Target, glutathione S-transferase from Mesorhizobium: MPMITVHGRPNSSNVAKVMWTLAELGVEHRRLDVGGPFGGNKDAAYLGMNPNGLIPLLVDGPARIWESNAIVRYLGATYGAGTFWPVDAAARSLSDRWMDWGTIYLYPKVIALMTAKAPEALDKAIADVAAPCAILDGALADSRFLAGDELSIGDIPVAIHLGRLFRLAAGHLPYPNLERYFQELNARPAYRTHCLEALA

Starting antibody Fv, with heavy chain (HC) and light chain (LC) each numbered sequentially: VH: QVQLQQSGAEVKKPGSSVKVSCKASGGTSSSYTISWVRQAPGQGLEWMGGITRDSGTANYAQKFQGRVTITADESTSTAYMELSSLRSEDTAVYYCAQELQELGVLLYWGKGTLVTVSS VL: SYVLTQPPSASGTPGQRVAISCSGSNSNIRRLSVHWYQQLPGAAPKLLIYSMKFRASGVPDRFSGSNSGTSASLAISRLQSEDEADYYCAAVDLLTDEWVFGGGTKVTVL

Computed backbone of the complex, before any changes:
């Protein structure tokens, strides 16, 4: 059986989503240094597999999958059926919605925090994360993870940002359920390795 | 998992310079920050400055601006701190520490390098 | 140029709770990220608490951090003899990445 290959430097947050997922699912894989200082993502061979020339790219046998959330869904459906990828469509929707929400509503605000270079920009970016953080905190009041008692696909694109969120917003996030969620994720070796240490 | 190996203890005369090295091993990252923190005998911790390895961008504590130079050699994974115009008050243990960049904290520490400044 | 003020010492008996304050100078405190370090005799500092409240890996839950206004606090519950050490708060300016350490607090277990 061909080994799963992930193309992408390990300190890309989108690559880290895939690496964290593979580790949580116990799926055997290798990772190749591609993108950023390593280059290789604009070569004709790479563009033949991913026409956007972006990372990550996952190769699993004949499958060539790009978009990090599509890769997480693929890995979930293929290797994580049950709790990580709920088989029932209605149950899955309660997790899957967080994947889109995390990418559309959370990620841009984290980017604004990361790129703020002046006091007023930082103050605005901190203020702007309050609404999405309140939504997360509310969801976590009665739920260990975003969609229930176990880690699932919806956690991946949200949790990948929490280290930066708490770093850059400092003590301005008085959301105890979100704090408990982040502290609990820190107890997972796969999260520490791929979402904290690798992103350094 | 990251290990920081610092150069050995040094004895220096007032007015001279010292250059301490800090080699990182055991982890990989295309971007990370090494900081230098000193501790005089019986005293507290004092941040001197830091450098982001890949960019080569250094920043310095105001107290040391003009006397400290922090550099990095990307090919050897080694950072350097040079302190010039040494005085007896510069006698201290000099630590390097690597930032866990996602969290912005000094997580991995070297064992320290004792620099003694005496006539 | 921030100044972080800590009490120079604190003490307790085994089983008690000890709290250590860290107070910042004015105006830029809301841009600071506060961390706590333990330094055992003869050792390099070790991270205990980061970003005000979060325990580093392997740190027992009897260590906790909190913040209010321009102040941060480290609490050690169920104090044990091995907690006898120096404790430093440290702050990082979020815009400049400049660090400052407090003067340290020597915790004595009686």
């Amino acid at each position: 059986m061909p080994m799963i290959t992930v193309h992408g430097r390990p300190n890309s947050s989108n690559v880290a989503k895939v690496m964290w997922t593979l580790a949580e699912l116990g799926v055997e894989h290798r990772r190749l240094d591609v993108g950023g200082p390593f280059g290789g993502n604009k070569d004709a061979a790479y563009l033949g597999m991913n026409p956007n020339g972006l990372i990550p790219l996952l190769v699993d046998g004949p499958a060539r999958i790009w978009e990090s959330n599509a890769i997480v869904r693929y890995l979930g459906a293929t290797y994580g059926a049950g709790t990580f990828w709920p088989v029932d469509a209605a149950a899955r929707s309660l997790s899957d919605r967080w994947m889109d929400w995390g990418t559309i509503y959370l990620y841009p605000k984290v980017i604004a925090l990361m790129t703020a270079k002046a006091p007023e920009a930082l103050d605005k970016a901190i203020a702007d994360v309050a609404a999405p953080c309140a939504i997360l905190d509310g969801a976590l009041a009665d739920s260990r993870f975003l969609a229930g008692d176990e880690l699932s696909i919806g956690d991946i694109p949200v949790a990948i940002h929490l280290g930066r969120l708490f770093r850059l917003a400092a003590g301005h996030l008085p959301y105890p359920n979100l704090e408990r969620y982040f502290q609990e994720l820190n107890a997972r070796p796969a999260y520490r390795t791929h979402c904290l240490e690798a992103l350094a | 998992q990251v290990q920081l190996q610092q150069s050995g203890a040094e004895v220096k005369k007032p007015g001279s310079s010292v250059k301490v090295s800090c080699k990182a091993s055991g982890g990989t990252s295309s971007s990370y920050t090494i900081s230098w923190v000193r501790q005089a005998p019986g005293q507290g911790l004092e941040w001197m400055g830091g450098i982001t390895r890949d960019s080569g961008t250094a920043n310095y504590a105001q107290k040391f601006q003009g006397r400290v130079t922090i550099t990095a050699d990307e090919s050897t994974s080694t950072a350097y701190m040079e302190l010039s115009s040494l005085r007896s008050e510069d006698t201290a243990v000099y630590y390097c520490a690597q930032e866990l960049q996602e969290l912005g904290v000094l997580l991995y520490w070297g064992k320290g390098t004792l620099v003694t400044v005496s006539s | 140029s921030y100044v972080l003020t800590q009490p120079p010492s604190a003490s307790g008996t085994p089983g008690q709770r000890v709290a250590i304050s860290c107070s910042g100078s004015n105006s830029n405190i809301r841009r600071l990220s506060v961390h706590w370090y333990q330094q055992l005799p003869g050792a390099a500092p070790k991270l205990l608490i980061y970003s005000m409240k979060f325990r580093a890996s392997g740190v027992p839950d009897r260590f906790s951090g909190s913040n209010s206004g321009t102040s941060a606090s480290l609490a050690i519950s169920r104090l044990q003899s091995e907690d006898e050490a120096d404790y430093y708060c440290a702050a990082v300016d979020l815009l400049t990445d400049e660090w400052v350490f407090g003067g340290g607090t020597k915790v004595t277990v009686l």

All structures and changes in binding described here were computed, and none was observed experimentally.

## Mutant 1

LC p.Arg31Tyr, in CDR-L1, came out ahead of the starting design in the prediction and became the incumbent. The arginine had packed against target Pro119. Tyrosine lay against Leu122 and Asp123 on the same target helix and hydrogen-bonded to Asp123. Its ring and hydroxyl probably suited a patch where a hydrophobic side chain adjoined an acidic one.

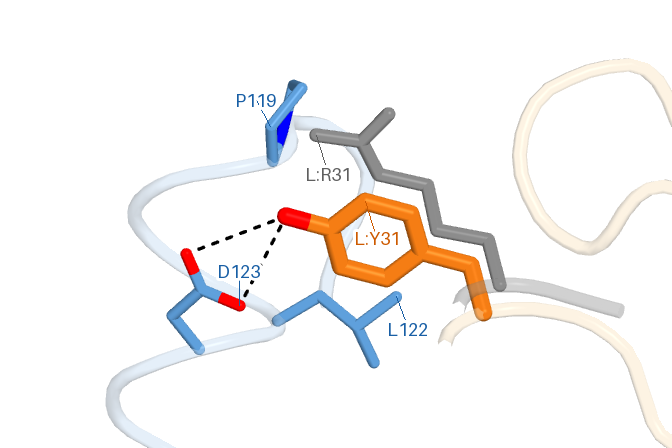
LC p.Arg31Tyr beside target Pro119, Leu122 and Asp123, with the old side chain gray, the new one orange and target residues blue. In every panel, a dashed line is a polar contact in that particular model; the text follows the consensus of the predictions, so the two can differ.

## Mutant 2

LC p.Tyr31Glu with LC p.Asp97Glu, in CDR-L3, was predicted to bind far worse and was discarded. No reliable complex emerged. Replacing the ring with a carboxylate near target Asp123 could have caused repulsion, although the second mutation, at a position that had only grazed target Lys117, might have contributed.

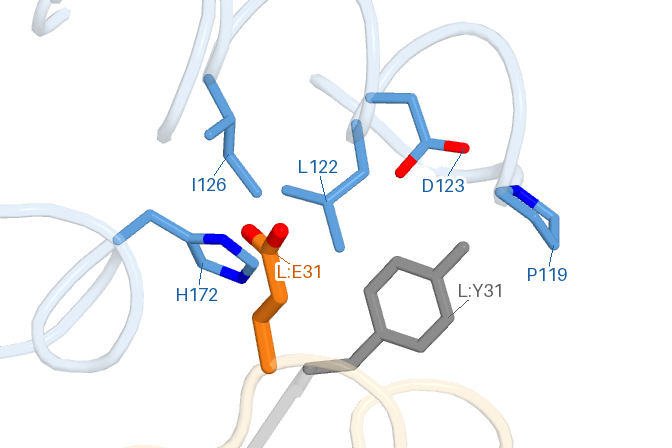
LC p.Tyr31Glu superimposed on the incumbent's pose, near target Leu122 and Asp123.

## Mutant 3

Combining LC p.Ser33Ala and LC p.Leu95Phe gave better predicted binding, and both were carried forward. In CDR-L1, alanine still packed against target Arg167 but gave up serine's hydrogen bond to its backbone. In CDR-L3, leucine had covered target Lys117, Ala118 and Pro119, whereas phenylalanine only brushed Pro119 in this model. Elsewhere, HC Glu102 gained a hydrogen bond to target Arg167, and HC Tyr108 one to target Glu197. The benefit may have been indirect and could not be assigned to either mutation.

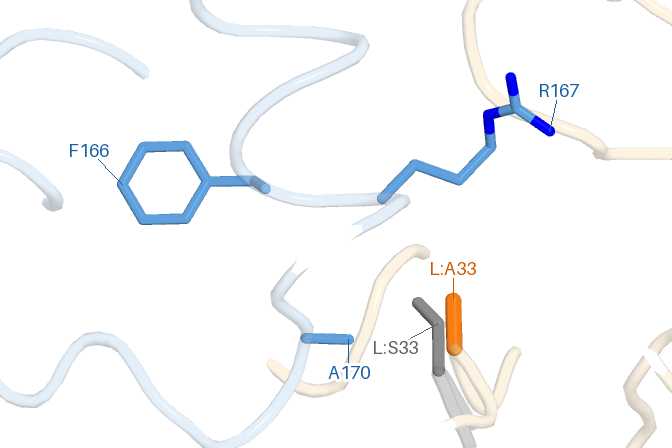
LC p.Ser33Ala near target Phe166, Arg167 and Ala170.

## Mutant 4

HC p.Tyr108Leu, in CDR-H3, and LC p.Tyr50Phe, in the framework, together left predicted binding about level, so the incumbent stayed. Their hydrogen bonds to target Glu197 and Asn186, respectively, disappeared, while the phenylalanine packed against target Phe182 and Asn186. Either those bonds added little or new packing, including that of LC Phe95, compensated.

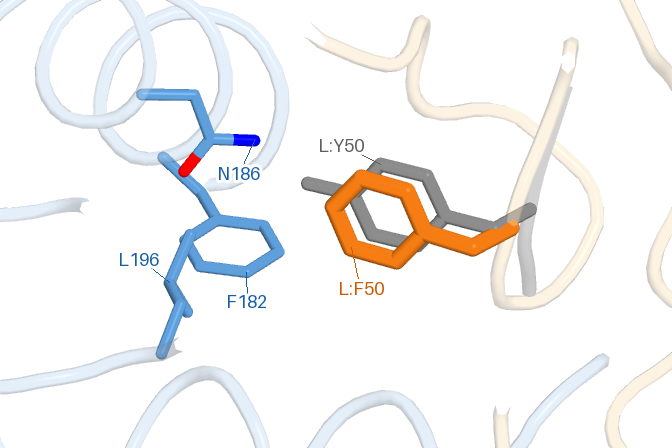
LC p.Tyr50Phe beside target Phe182 and Asn186.

## Mutant 5

The CDR-H3 pair HC p.Leu103Arg and HC p.Tyr108Met fell behind in the prediction and was dropped. Arginine kept leucine's contact with target Leu196 but lost Gly163, and methionine made no steady contact. Since mutant 4 had tolerated losing HC Tyr108, the likelier cause was a long, charged side chain on a nonpolar patch.

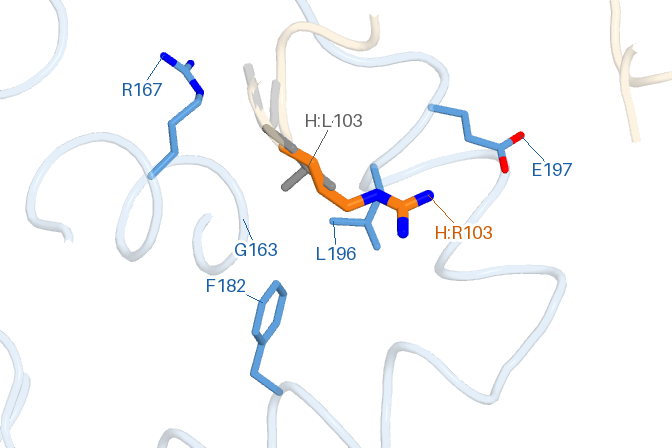
HC p.Leu103Arg near target Gly163, Arg167 and Leu196.

## Mutant 6

HC p.Ser29Ile, in CDR-H1, made no clear difference to predicted binding and was not kept. Serine had skimmed target Glu197 and Ala198, whereas isoleucine rested on Pro10 in a target loop. This peripheral hydrophobic contact apparently offered little.

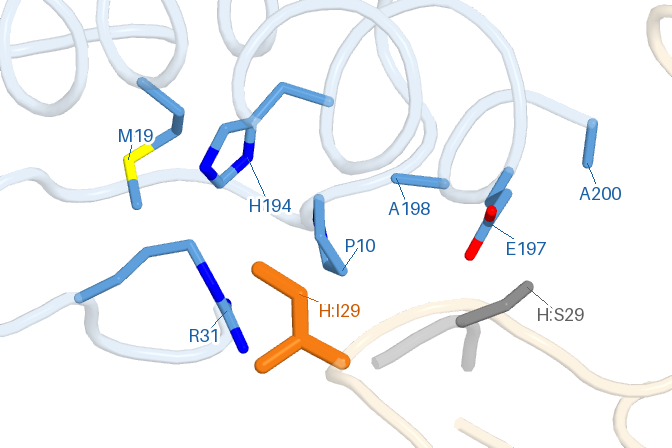
HC p.Ser29Ile near target Pro10, Glu197 and Ala198.

## Mutant 7

A mutant carrying HC p.Ser29Phe, HC p.Asp54Ile and LC p.Tyr31Arg was predicted to bind worse than the incumbent, which remained. The phenylalanine found no steady partner, and the isoleucine, in CDR-H2, reached target Pro37. Arginine formed a salt bridge with target Asp123 and touched Leu122, but lost the packing that tyrosine by then made on Pro119 and Ile126. Together with mutant 1, this suggested that charge pairing could not replace the ring.

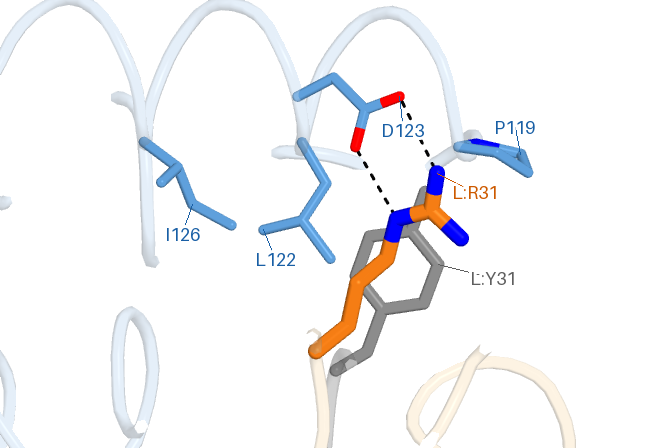
LC p.Tyr31Arg beside target Pro119, Leu122, Asp123 and Ile126.

## Mutant 8

HC p.Ser31Leu plus LC p.Tyr31Ser came out behind in the prediction, and neither was retained. The leucine, like the serine before it, scarcely met target Asn11 and Ala200. The new LC serine lost tyrosine's packing and hydrogen bond, and neighboring LC Arg30 lost its salt bridge to target Asp123. A hydroxyl on so short a side chain probably could not reach far enough.

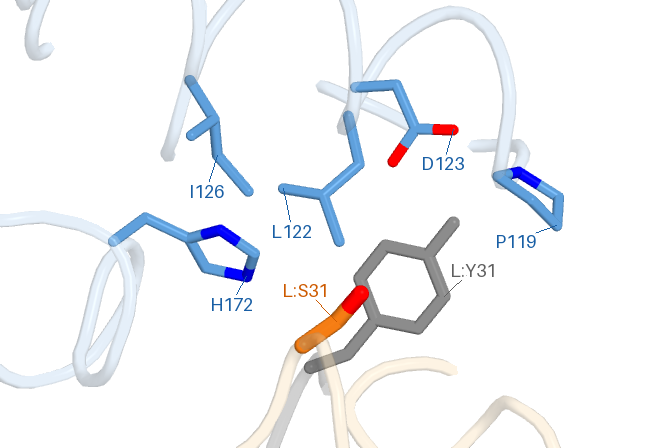
LC p.Tyr31Ser near target Leu122, Asp123 and Ile126.

## Mutant 9

With HC p.Gln101Gly, HC p.Leu103Ala and LC p.Phe54His, predicted binding was far worse, and the incumbent stood. The complex could not be modelled with confidence. The original residues had packed, respectively, on target Ala200, on Gly163 and Leu196, and on Phe166, Glu179 and Phe182. Shrinking the CDR-H3 side chains while making the CDR-L2 ring more polar plausibly removed too much hydrophobic contact, though the effects were inseparable.

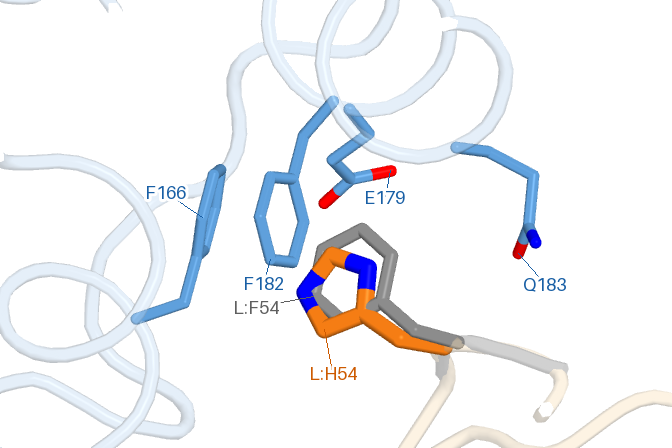
LC p.Phe54His overlaid on the incumbent's pose, near target Phe166, Glu179 and Phe182.

## Mutant 10

HC p.Ser30Tyr, LC p.Arg30Met and LC p.Ser51Tyr jointly drew about even in the prediction and were set aside. The HC tyrosine added packing on target Pro10, Glu197 and Ala198, and the LC tyrosine on Gly163, Phe166 and Arg167. Methionine traded the salt bridge with target Asp123 for contacts with the Gly171–His172 loop. Meanwhile, HC Gln101 and HC Glu102 lost contacts, so gains and losses may have cancelled.

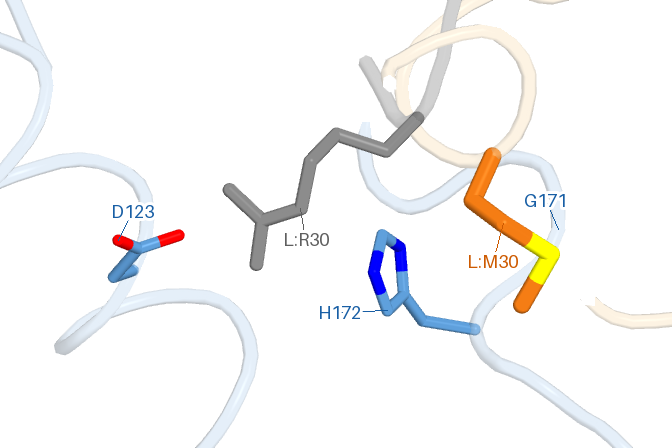
LC p.Arg30Met beside target Asp123, Gly171 and His172.

## Mutant 11

HC p.Leu100Tyr, HC p.Gly104Asn and LC p.Tyr31Phe put the design far behind in the prediction and were rejected. No dependable pose was obtained. Phenylalanine lacked the hydroxyl that had bonded to target Asp123, but the larger CDR-H3 residues could equally have crowded target Glu197 and Arg167 or distorted their own loop.

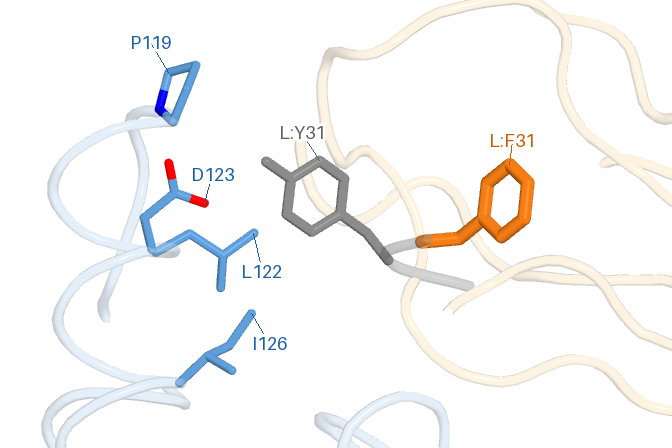
LC p.Tyr31Phe near target Pro119, Leu122, Asp123 and Ile126.

## Mutant 12

The combination of HC p.Thr28Tyr, LC p.Ser51His and LC p.Arg55Thr was predicted to bind far worse, leaving the incumbent in place. Tyrosine reached target Thr193, and histidine packed on target Phe166 and Arg167. Threonine preserved the backbone hydrogen bond to target Gln183 but not arginine's packing there, and HC Leu103 lost target Gly163. These modest shifts did not explain so large a decline.

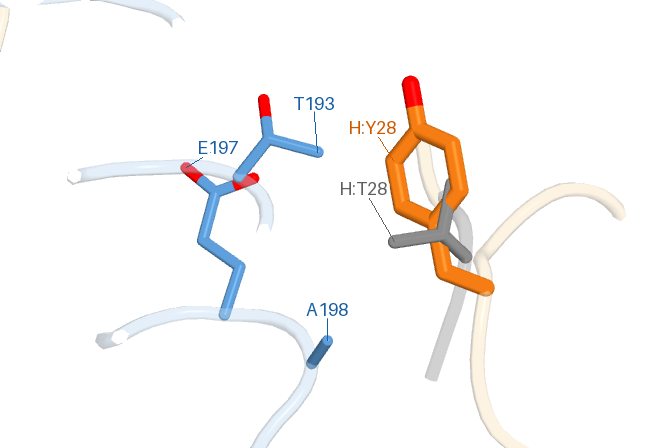
HC p.Thr28Tyr near target Thr193, Glu197 and Ala198.

## Mutant 13

HC p.Ser55Asp, HC p.Glu102Ala and LC p.Leu94Ile came out ahead in the prediction, and this mutant became the incumbent. HC position 55 made no steady contact before or after. Alanine surrendered glutamate's interactions with target Arg164, Arg167 and Leu196, including the Arg164 salt bridge, but stayed against Leu199 and formed a backbone-to-backbone hydrogen bond with it. Isoleucine gained packing on target Leu122, and adjacent LC Phe95 settled onto target Lys117 and Ala118. Better fit may have outweighed the lost charge pair, although no mutation was tested alone.

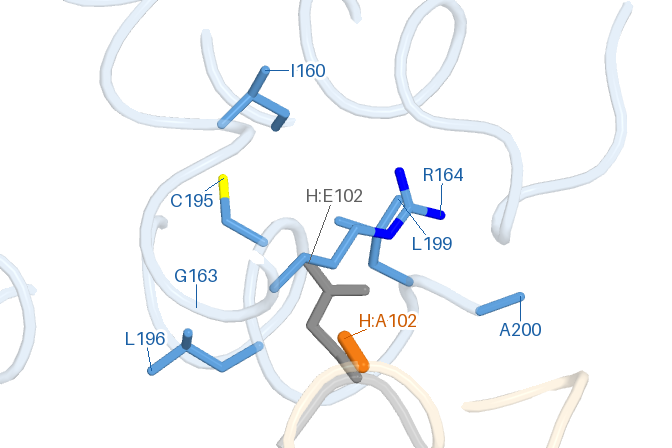
HC p.Glu102Ala near target Arg164, Leu196 and Leu199.

## Mutant 14

Predicted binding barely moved with HC p.Ser31Tyr and HC p.Asp54Ser, which were not adopted. Tyrosine exchanged serine's hydrogen bond to target Asn11 for packing across Arg9, Pro10, Asn11, Pro37 and Phe38. The new serine lost aspartate's faint contact with target Asn11. As in mutant 6, extra packing at this edge seemed to bring little.

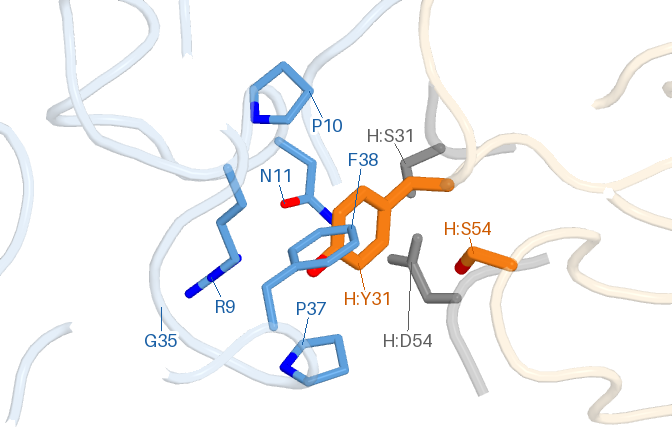
HC p.Ser31Tyr and HC p.Asp54Ser near target Pro10, Asn11, Pro37 and Phe38.

## Mutant 15

HC p.Gln101Thr with LC p.Phe95Leu was predicted to bind worse, and the incumbent was retained. Threonine kept both the backbone hydrogen bond to target Arg167 and the packing on Ala200. Leucine only grazed target Lys117, Ala118 and Pro119, which phenylalanine had covered. This pointed to the lost ring, though leucine had packed there in an earlier background and the HC mutation could not be excluded.

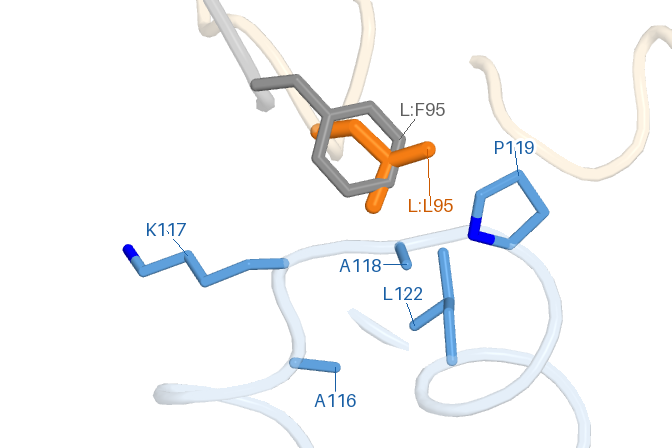
LC p.Phe95Leu beside target Lys117, Ala118 and Pro119.

## The resulting design

Mutant 13 was the best overall, with a confidently modelled interface and far better predicted binding than the start. It carried HC p.Ser55Asp and p.Glu102Ala, and LC p.Arg31Tyr, p.Ser33Ala, p.Leu94Ile and p.Leu95Phe.

Its sequence: VH: QVQLQQSGAEVKKPGSSVKVSCKASGGTSSSYTISWVRQAPGQGLEWMGGITRDDGTANYAQKFQGRVTITADESTSTAYMELSSLRSEDTAVYYCAQELQALGVLLYWGKGTLVTVSS VL: SYVLTQPPSASGTPGQRVAISCSGSNSNIRYLAVHWYQQLPGAAPKLLIYSMKFRASGVPDRFSGSNSGTSASLAISRLQSEDEADYYCAAVDIFTDEWVFGGGTKVTVL

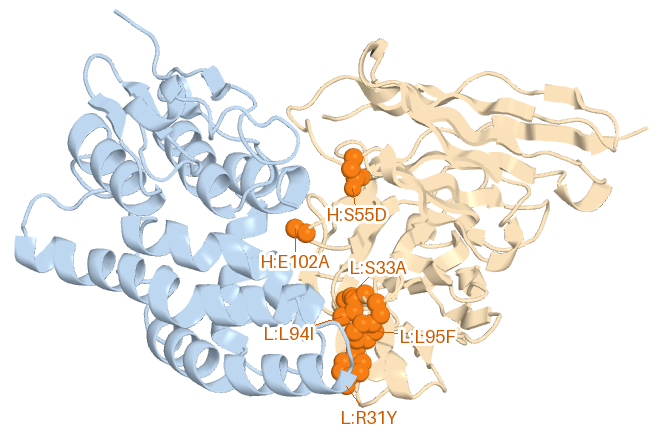
The final complex, with the target pale blue, the binder pale orange and side chains differing from the start as orange spheres.

## What the predictions favored

The clearest preference was for tyrosine at LC 31, packing on the target's Pro119–Asp123 stretch and hydrogen-bonding to Asp123. Beside it, the predictions favored hydrophobic LC Ile94 and LC Phe95 against target Leu122 and Lys117–Pro119. Small alanines served at LC 33, against target Arg167, and HC 102, against target Leu199. All four arrived in combinations, so their individual value remained uncertain.

The best design also retained nonpolar HC Leu103 on target Gly163 and Leu196, and aromatic residues at LC 50 and 54 around target Phe182. Polar contacts included the salt bridges from LC Arg30 to target Asp123 and LC Lys53 to target Glu179, and backbone hydrogen bonds from HC Gln101 to target Arg167 and LC Arg55 to target Gln183.

The predictions disfavored combinations that replaced LC Tyr31, charged or shortened HC Leu103, or enlarged HC Leu100 and HC Gly104. Added bulk in CDR-H1 brought no evident reward.